A tryptophan, set in a loop just ahead of a run of histidines, is the most distinctive residue of this site, which also takes in strand and helix surfaces. It belongs to a transcriptional repressor from a Chloroflexota bacterium, or possibly one domain of that protein. The target was paired with a 65-residue minibinder.

Target sequence: MIASGSVDDHVDEILHRLGCRVTQPRREVARLLASKRGAFSAESINEELPGVGRATVYRTIRLLAEAGVLCKALLPDGSPRYSIDHSWHHHHLICSSCETVEEFRSAELERLLCELGAEIPGRVLGHQVDFYVNCPDCLQDEGADEARSTADNGG

Starting binder sequence: PPSYLFKFLFEDKDGNFRLQRFVIEEEAKGKGDEVAAEVAKILKEKGASDDNIEQAVEIIKEALN

The two are predicted to dock like this:
Amino acid sequence: MIASGSVDDHVDEILHRLGCRVTQPRREVARLLASKRGAFSAESINEELPGVGRATVYRTIRLLAEAGVLCKALLPDGSPRYSIDHSWHHHHLICSSCETVEEFRSAELERLLCELGAEIPGRVLGHQVDFYVNCPDCLQDEGADEARSTADNGG
Amino acid sequence: PPSYLFKFLFEDKDGNFRLQRFVIEEEAKGKGDEVAAEVAKILKEKGASDDNIEQAVEIIKEALN
């Protein structure tokens, strides 16, 4: 066996520990979230669930993010986006033009962050690295070579 | 300490939502296909849908290969 261990949790128990009763509307929210690929807003989830109240959708999403089931990214204007947090590594590429949010995964980045954590006084409770970029599609729409070098202009 | 932690949210066949976590040893780097196959087997035994399993396989292969 390549995996050294596994743990599963019932999401109903997670919500209960946060002081939240599991209701049928909250289960409908969780079911939709489990089917999602990529990032979403709480508003988009509410639009897909017209039978579920807005407050229920927003609170369920917030509680799941607090429990580490979802990760949260902020658009440049501060608006939140969420996704299923599959790897406990909360890193995103956020396009400032089209507002697409993608997960960014790099073993080299994680190794560096772990090494730095050993040098930080105290206990590191977590980290998140988000990159604000112009995505390749937005760079092609601009058509200028100068636009593709936004990261180079930072350094 | 373990090098890779993964978690997957799914609804099992009884309607219960599960958050399945996996601890993957560092030496599994480069063995993403083998790890993905073992994770897929476990998720299937726990009642995850084919879509949940396909997503998990993609994520593990991307991270470990």

All structures and effects described here were predicted rather than measured, and real binding may differ. Each candidate carried one replacement in the binder and was compared with the working design, meaning the best design up to that point.

The first candidate carried Leu5Gln, in the binder's first strand. The starting design had no reliable placement on the target, so no contacts could be assigned to the leucine. With Leu5Gln in place, the binder was predicted to bind better, and this became the working design. The glutamine lay against the target's Trp88, and the two residues shared a backbone hydrogen bond. Leucine has the same backbone, so the advantage presumably came from the side chain, whose polar amide can rest beside an aromatic ring while remaining partly in water.

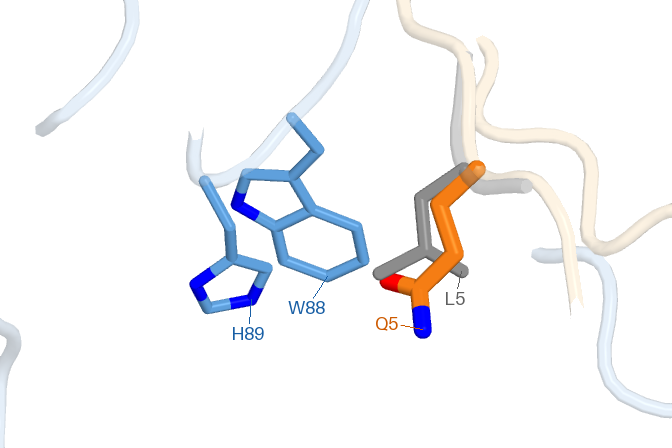
Leu5Gln near the target's Trp88 and His89, with the earlier binder laid onto the new pose, the old side chain in gray, the new one in orange and target residues in blue. Only one of the repeated predictions is pictured each time, with dashes for its possible hydrogen bonds; the discussion ignores those that don't recur across predictions.

Phe17Val altered the binder's second strand, where the phenylalanine made a backbone hydrogen bond with the target's Val11 and packed against that residue, Arg27, Ala30 and Arg31. The replacement was expected to raise affinity by a large margin, and it was carried forward. Valine kept all of these contacts except the one with Arg27. Elsewhere, the binder's Lys7 gained a salt bridge to the target's Asp85, its Leu9 reached Leu33 and its Glu11 reached Arg31, while its Gly15 and Arg21 lost contacts with Arg27 and Val7, respectively. A compact, beta-branched side chain suits a strand, and it probably let the binder settle closer to the target's helix.

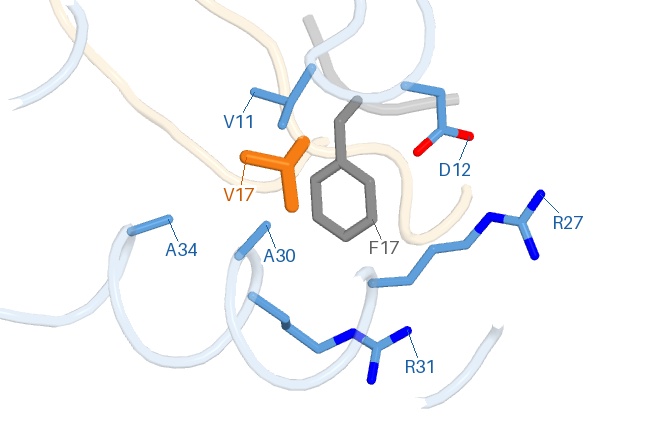
Phe17Val with the target's Val11, Arg27, Ala30 and Arg31.

Lys7Glu reversed a charge in the first strand. Besides its salt bridge to the target's Asp85, the lysine hydrogen-bonded to the backbone of Gly68, packed against Asp85, His86 and Trp88, and paired its backbone with that of His86. When it came to this replacement, predicted binding got far worse, and the lysine stayed. Glutamate retained only hydrogen bonding with His86. The binder's Leu19 also lost the target's Val69, and its Glu62 lost a salt bridge to Arg105. An aspartate and a backbone carbonyl make a natural site for a positive group, and they would likely repel a carboxylate.

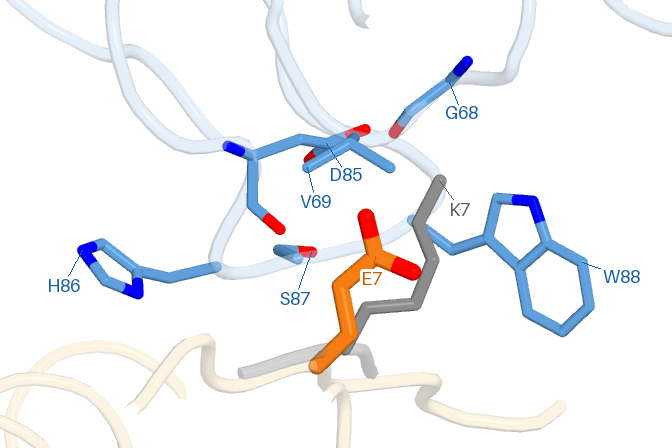
Lys7Glu with the target's Gly68, Asp85, His86 and Trp88.

Arg18Lys exchanged one basic residue for another in the second strand. The arginine formed a salt bridge with the target's Asp8 and both hydrogen-bonded to and packed against His10. When introduced into the working design, the replacement impaired modelled binding and was set aside. Lysine preserved the salt bridge and the packing but not the hydrogen bond. Charge alone was apparently insufficient, perhaps because arginine's broad, flat guanidinium group can engage neighbouring side chains more easily than a single amine can.

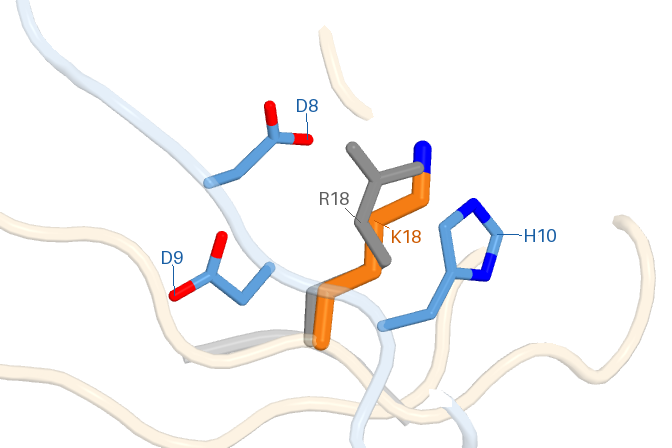
Arg18Lys with the target's Asp8, Asp9 and His10.

Farther along that strand came Val23Leu. The valine rested against the target's Ala3 and shared a backbone hydrogen bond with it. The Val23Leu variant was predicted to bind about as tightly as the working design, which was left unchanged. Leucine kept the hydrogen bond and gave up the packing, suggesting that the backbone did most of the work at this position.

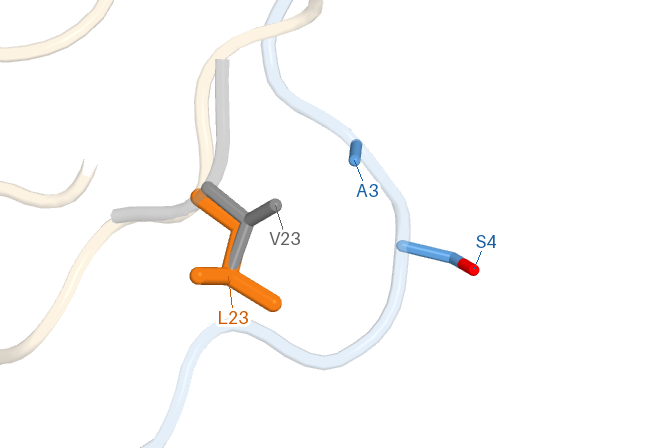
Val23Leu with the target's Ala3 and Ser4.

Glu62Gln removed a charge from the binder's second helix, where the glutamate formed a salt bridge with the target's Arg105. The computed result was essentially unaltered binding, and the replacement was not adopted. Glutamine only grazed Arg105, while the binder's Arg21 regained its packing against the target's Val7. Salt bridges exposed to water often contribute little, because both partners are well solvated when apart, and that may have applied here.

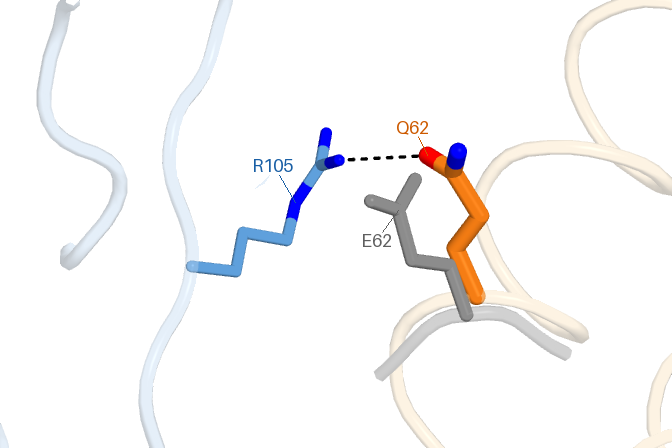
Glu62Gln with the target's Arg105.

Arg21Gly took away a whole side chain in the second strand. The arginine formed a salt bridge with the target's Asp9, leaned on Trp88 and made a backbone hydrogen bond with Val7. With glycine in place, the binder was predicted to bind about the same, so the working design kept its arginine. Only the backbone bond survived at this position, and the binder's Leu19 lost touch with the target's Val69. As at position 23, strand pairing seemed to matter more than the side chain, however well connected it looked.

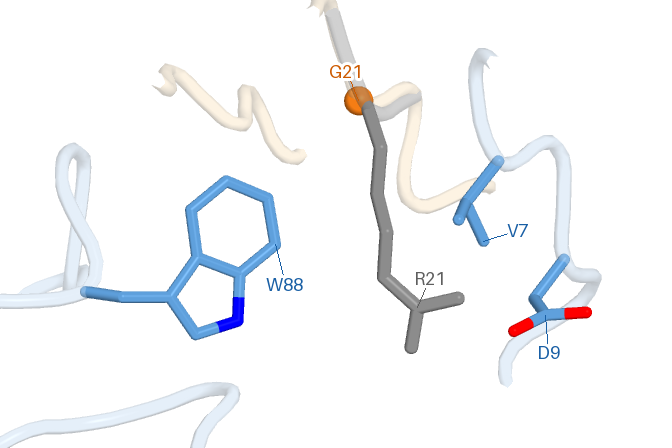
Arg21Gly with the target's Val7, Asp9 and Trp88.

Ala63Val enlarged a residue in the second helix that had only a glancing contact with the target's Ala107. It was expected to leave affinity roughly intact and was not carried forward. Valine made an equally faint contact with the target's Arg105. The position probably lay too far out on the rim for extra hydrophobic surface to become buried.

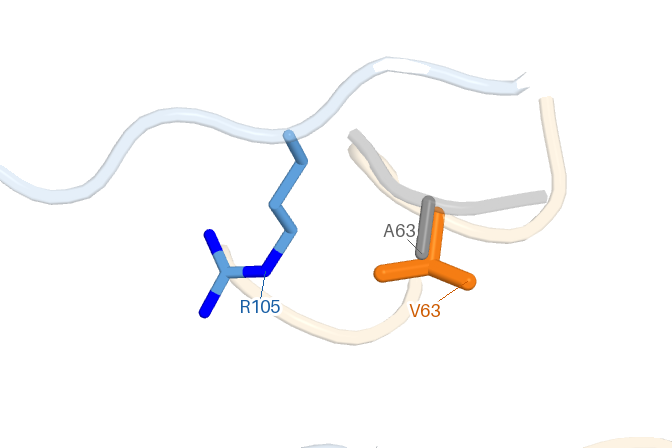
Ala63Val with the target's Arg105.

Val17Met returned to the binder residue that packed against the target's Val11, Ala30 and Arg31 and paired with the Val11 backbone. As for its effect, predicted binding got worse, and valine was retained. Methionine touched the same residues and kept the hydrogen bond, and the binder's Val23 even gained a contact with the target's Gly5, so the contacts did not explain the decline. Since both phenylalanine and methionine fared worse than valine, the likeliest inference was that this spot favored a short, branched side chain.

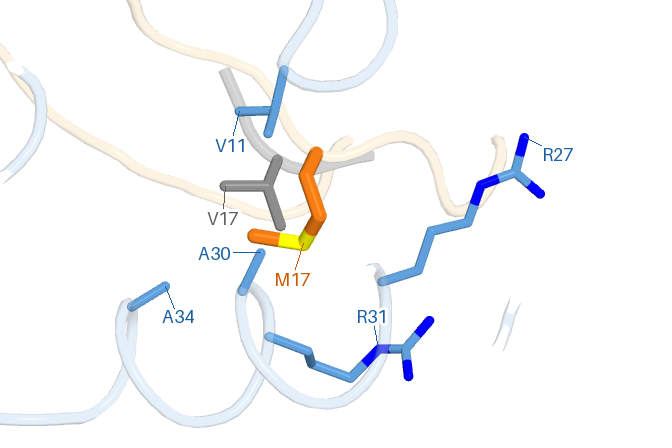
Val17Met with the target's Val11, Ala30, Arg31 and Ala34.

Lys7Asn put a neutral polar residue in place of the binder lysine that engaged the target's Gly68, Asp85, His86 and Trp88. Introduced into the working design, it impaired predicted binding and was dropped. Asparagine hydrogen-bonded to the backbone of Asp85 and stayed bonded to and packed against His86. It lacked the salt bridge and the contacts with Gly68 and Trp88, and the binder's Leu19 again lost the target's Val69. The series fit an electrostatic explanation: a long positive side chain did best, a short neutral one worse, and a negative one far worse.

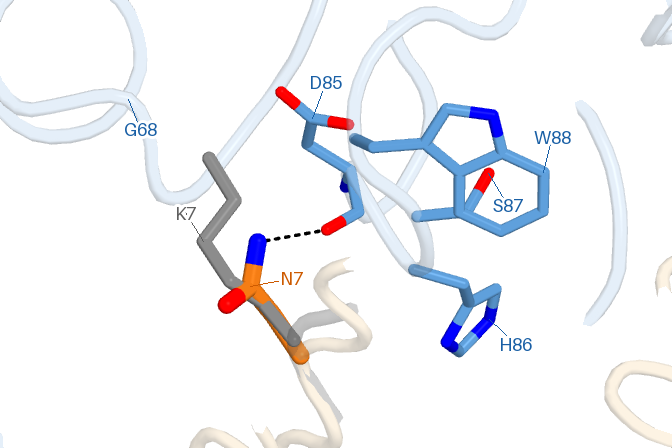
Lys7Asn with the target's Gly68, Asp85, His86 and Trp88.

Gln5Met changed the first-strand glutamine, which by this stage touched the target through packing on Trp88 alone. The Gln5Met variant was predicted to bind less tightly than the working design and was not kept. Methionine merely brushed the target's His86, Ser87 and Trp88. Neither it nor leucine matched glutamine, which suggested that a polar tip suited this position better than a hydrophobic one, even beside a tryptophan.

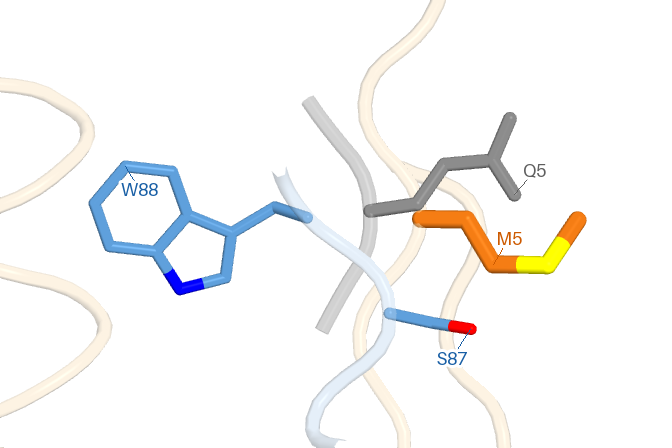
Gln5Met with the target's Ser87 and Trp88.

Phe10Tyr added a hydroxyl to a first-strand ring that made only marginal contact with the target's Ala34. Tighter binding was computed for this candidate, and it became the working design. The tyrosine hydrogen-bonded to the target's Asp8, and the binder's Arg18 gained packing against Asp8 and Asp9. The hydroxyl probably gave a little-used ring a polar partner while preserving its shape, and it may have helped position the arginine as well.

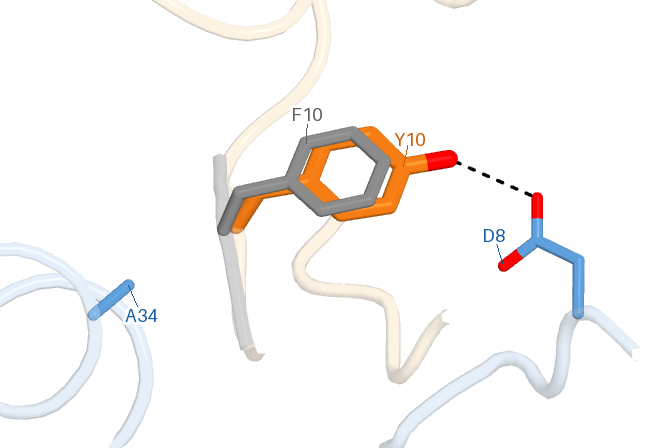
Phe10Tyr with the target's Asp8 and Ala34.

Asn16Asp introduced a negative charge in the second strand, where the asparagine hydrogen-bonded to the target's His10 and packed against it. With aspartate in place, predicted binding was about the same, and the working design stood. The packing remained and the hydrogen bond disappeared. That bond evidently counted for little, and a side chain of similar shape served about as well.

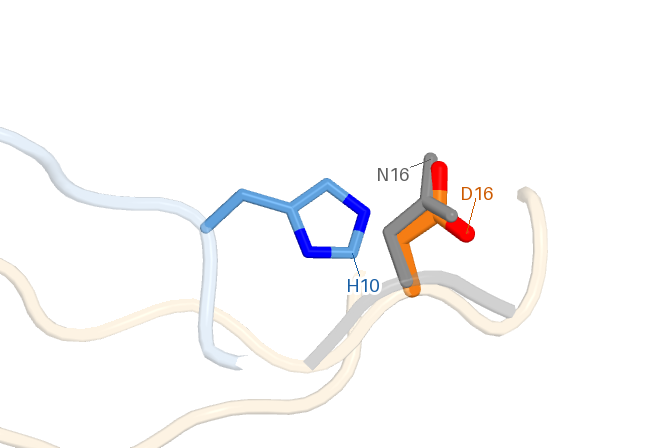
Asn16Asp with the target's His10.

Ile59Trp placed a large ring in the second helix, at an isoleucine that rested against the target's His86. The replacement was expected to lower affinity and was left behind. Tryptophan still touched His86 and also reached the target's Glu103, so lost contact was not the evident cause. Its bulk may have crowded the interface or disturbed the binder's own packing, and a wider footprint did not ensure a better fit.

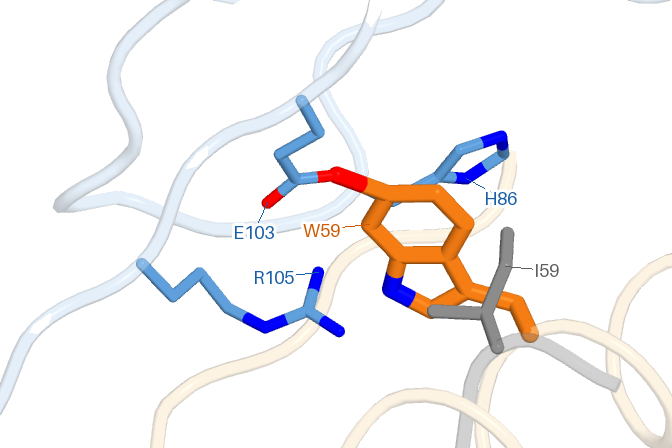
Ile59Trp with the target's His86, Glu103 and Arg105.

Leu9Lys altered a first-strand leucine nestled among the target's Leu33, Ala34, Val69 and Ile84. Here predicted binding got far worse, and the leucine was retained. The variant could no longer be placed reliably on the target, so it had no new contacts to interpret. Burying a charge among these nonpolar side chains would mean stripping away its water with no partner to compensate, which likely undermined the whole arrangement.

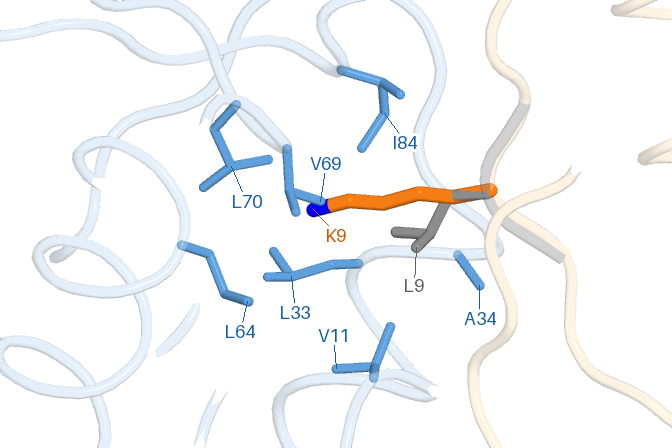
Leu9Lys, with the variant laid onto the earlier design's pose, among the target's Leu33, Ala34, Val69 and Ile84.

Ile42Ala shortened a residue in the binder's first helix that only skimmed the target's Ile2. When introduced, it had no appreciable effect on modelled binding and was not adopted. Alanine made no persistent contact with the target, and the isoleucine presumably had little to lose at the interface.

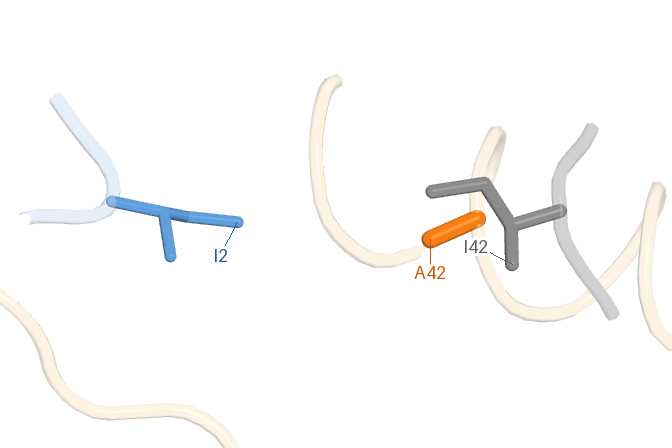
Ile42Ala with the target's Ile2.

The best design overall combined Leu5Gln, Phe17Val and Phe10Tyr. It was predicted to bind far better than the starting design, and its interface was modelled with confidence.

Final binder sequence: PPSYQFKFLYEDKDGNVRLQRFVIEEEAKGKGDEVAAEVAKILKEKGASDDNIEQAVEIIKEALN

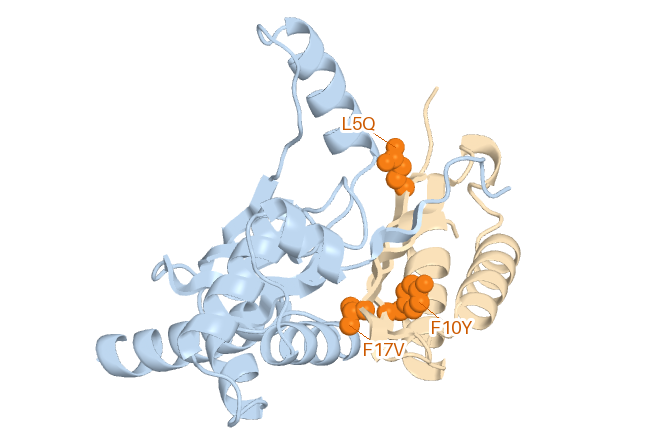
The whole final complex, with the target in pale blue, the binder in pale orange and the side chains that differ from the start as orange spheres.

Taken together, the predictions favored a binder whose strands paired with the target's backbone, the second strand along Ala3, Val7, Asp9 and Val11 and the first at His86. On that framework, they favored a hydrophobic leucine at binder position 9 for the patch formed by the target's Leu33, Ala34, Val69 and Ile84, and a compact valine at 17 against Val11, Ala30 and Arg31. The preferred polar residues were a long, positive lysine at 7 for the target's Asp85 and Gly68, glutamine at 5 beside Trp88, and tyrosine at 10 with arginine at 18 around Asp8.

Binder positions 16, 21, 23, 42, 62 and 63 tolerated the replacements tried, while contacts such as those of the second helix with the target's Arg37 went untested. The predictions weighed most heavily against a charge in the hydrophobic patch and an acid facing Asp85. They also disfavored longer or bulkier side chains at binder positions 17 and 59, hydrophobic ones at 5, asparagine at 7 and lysine at 18.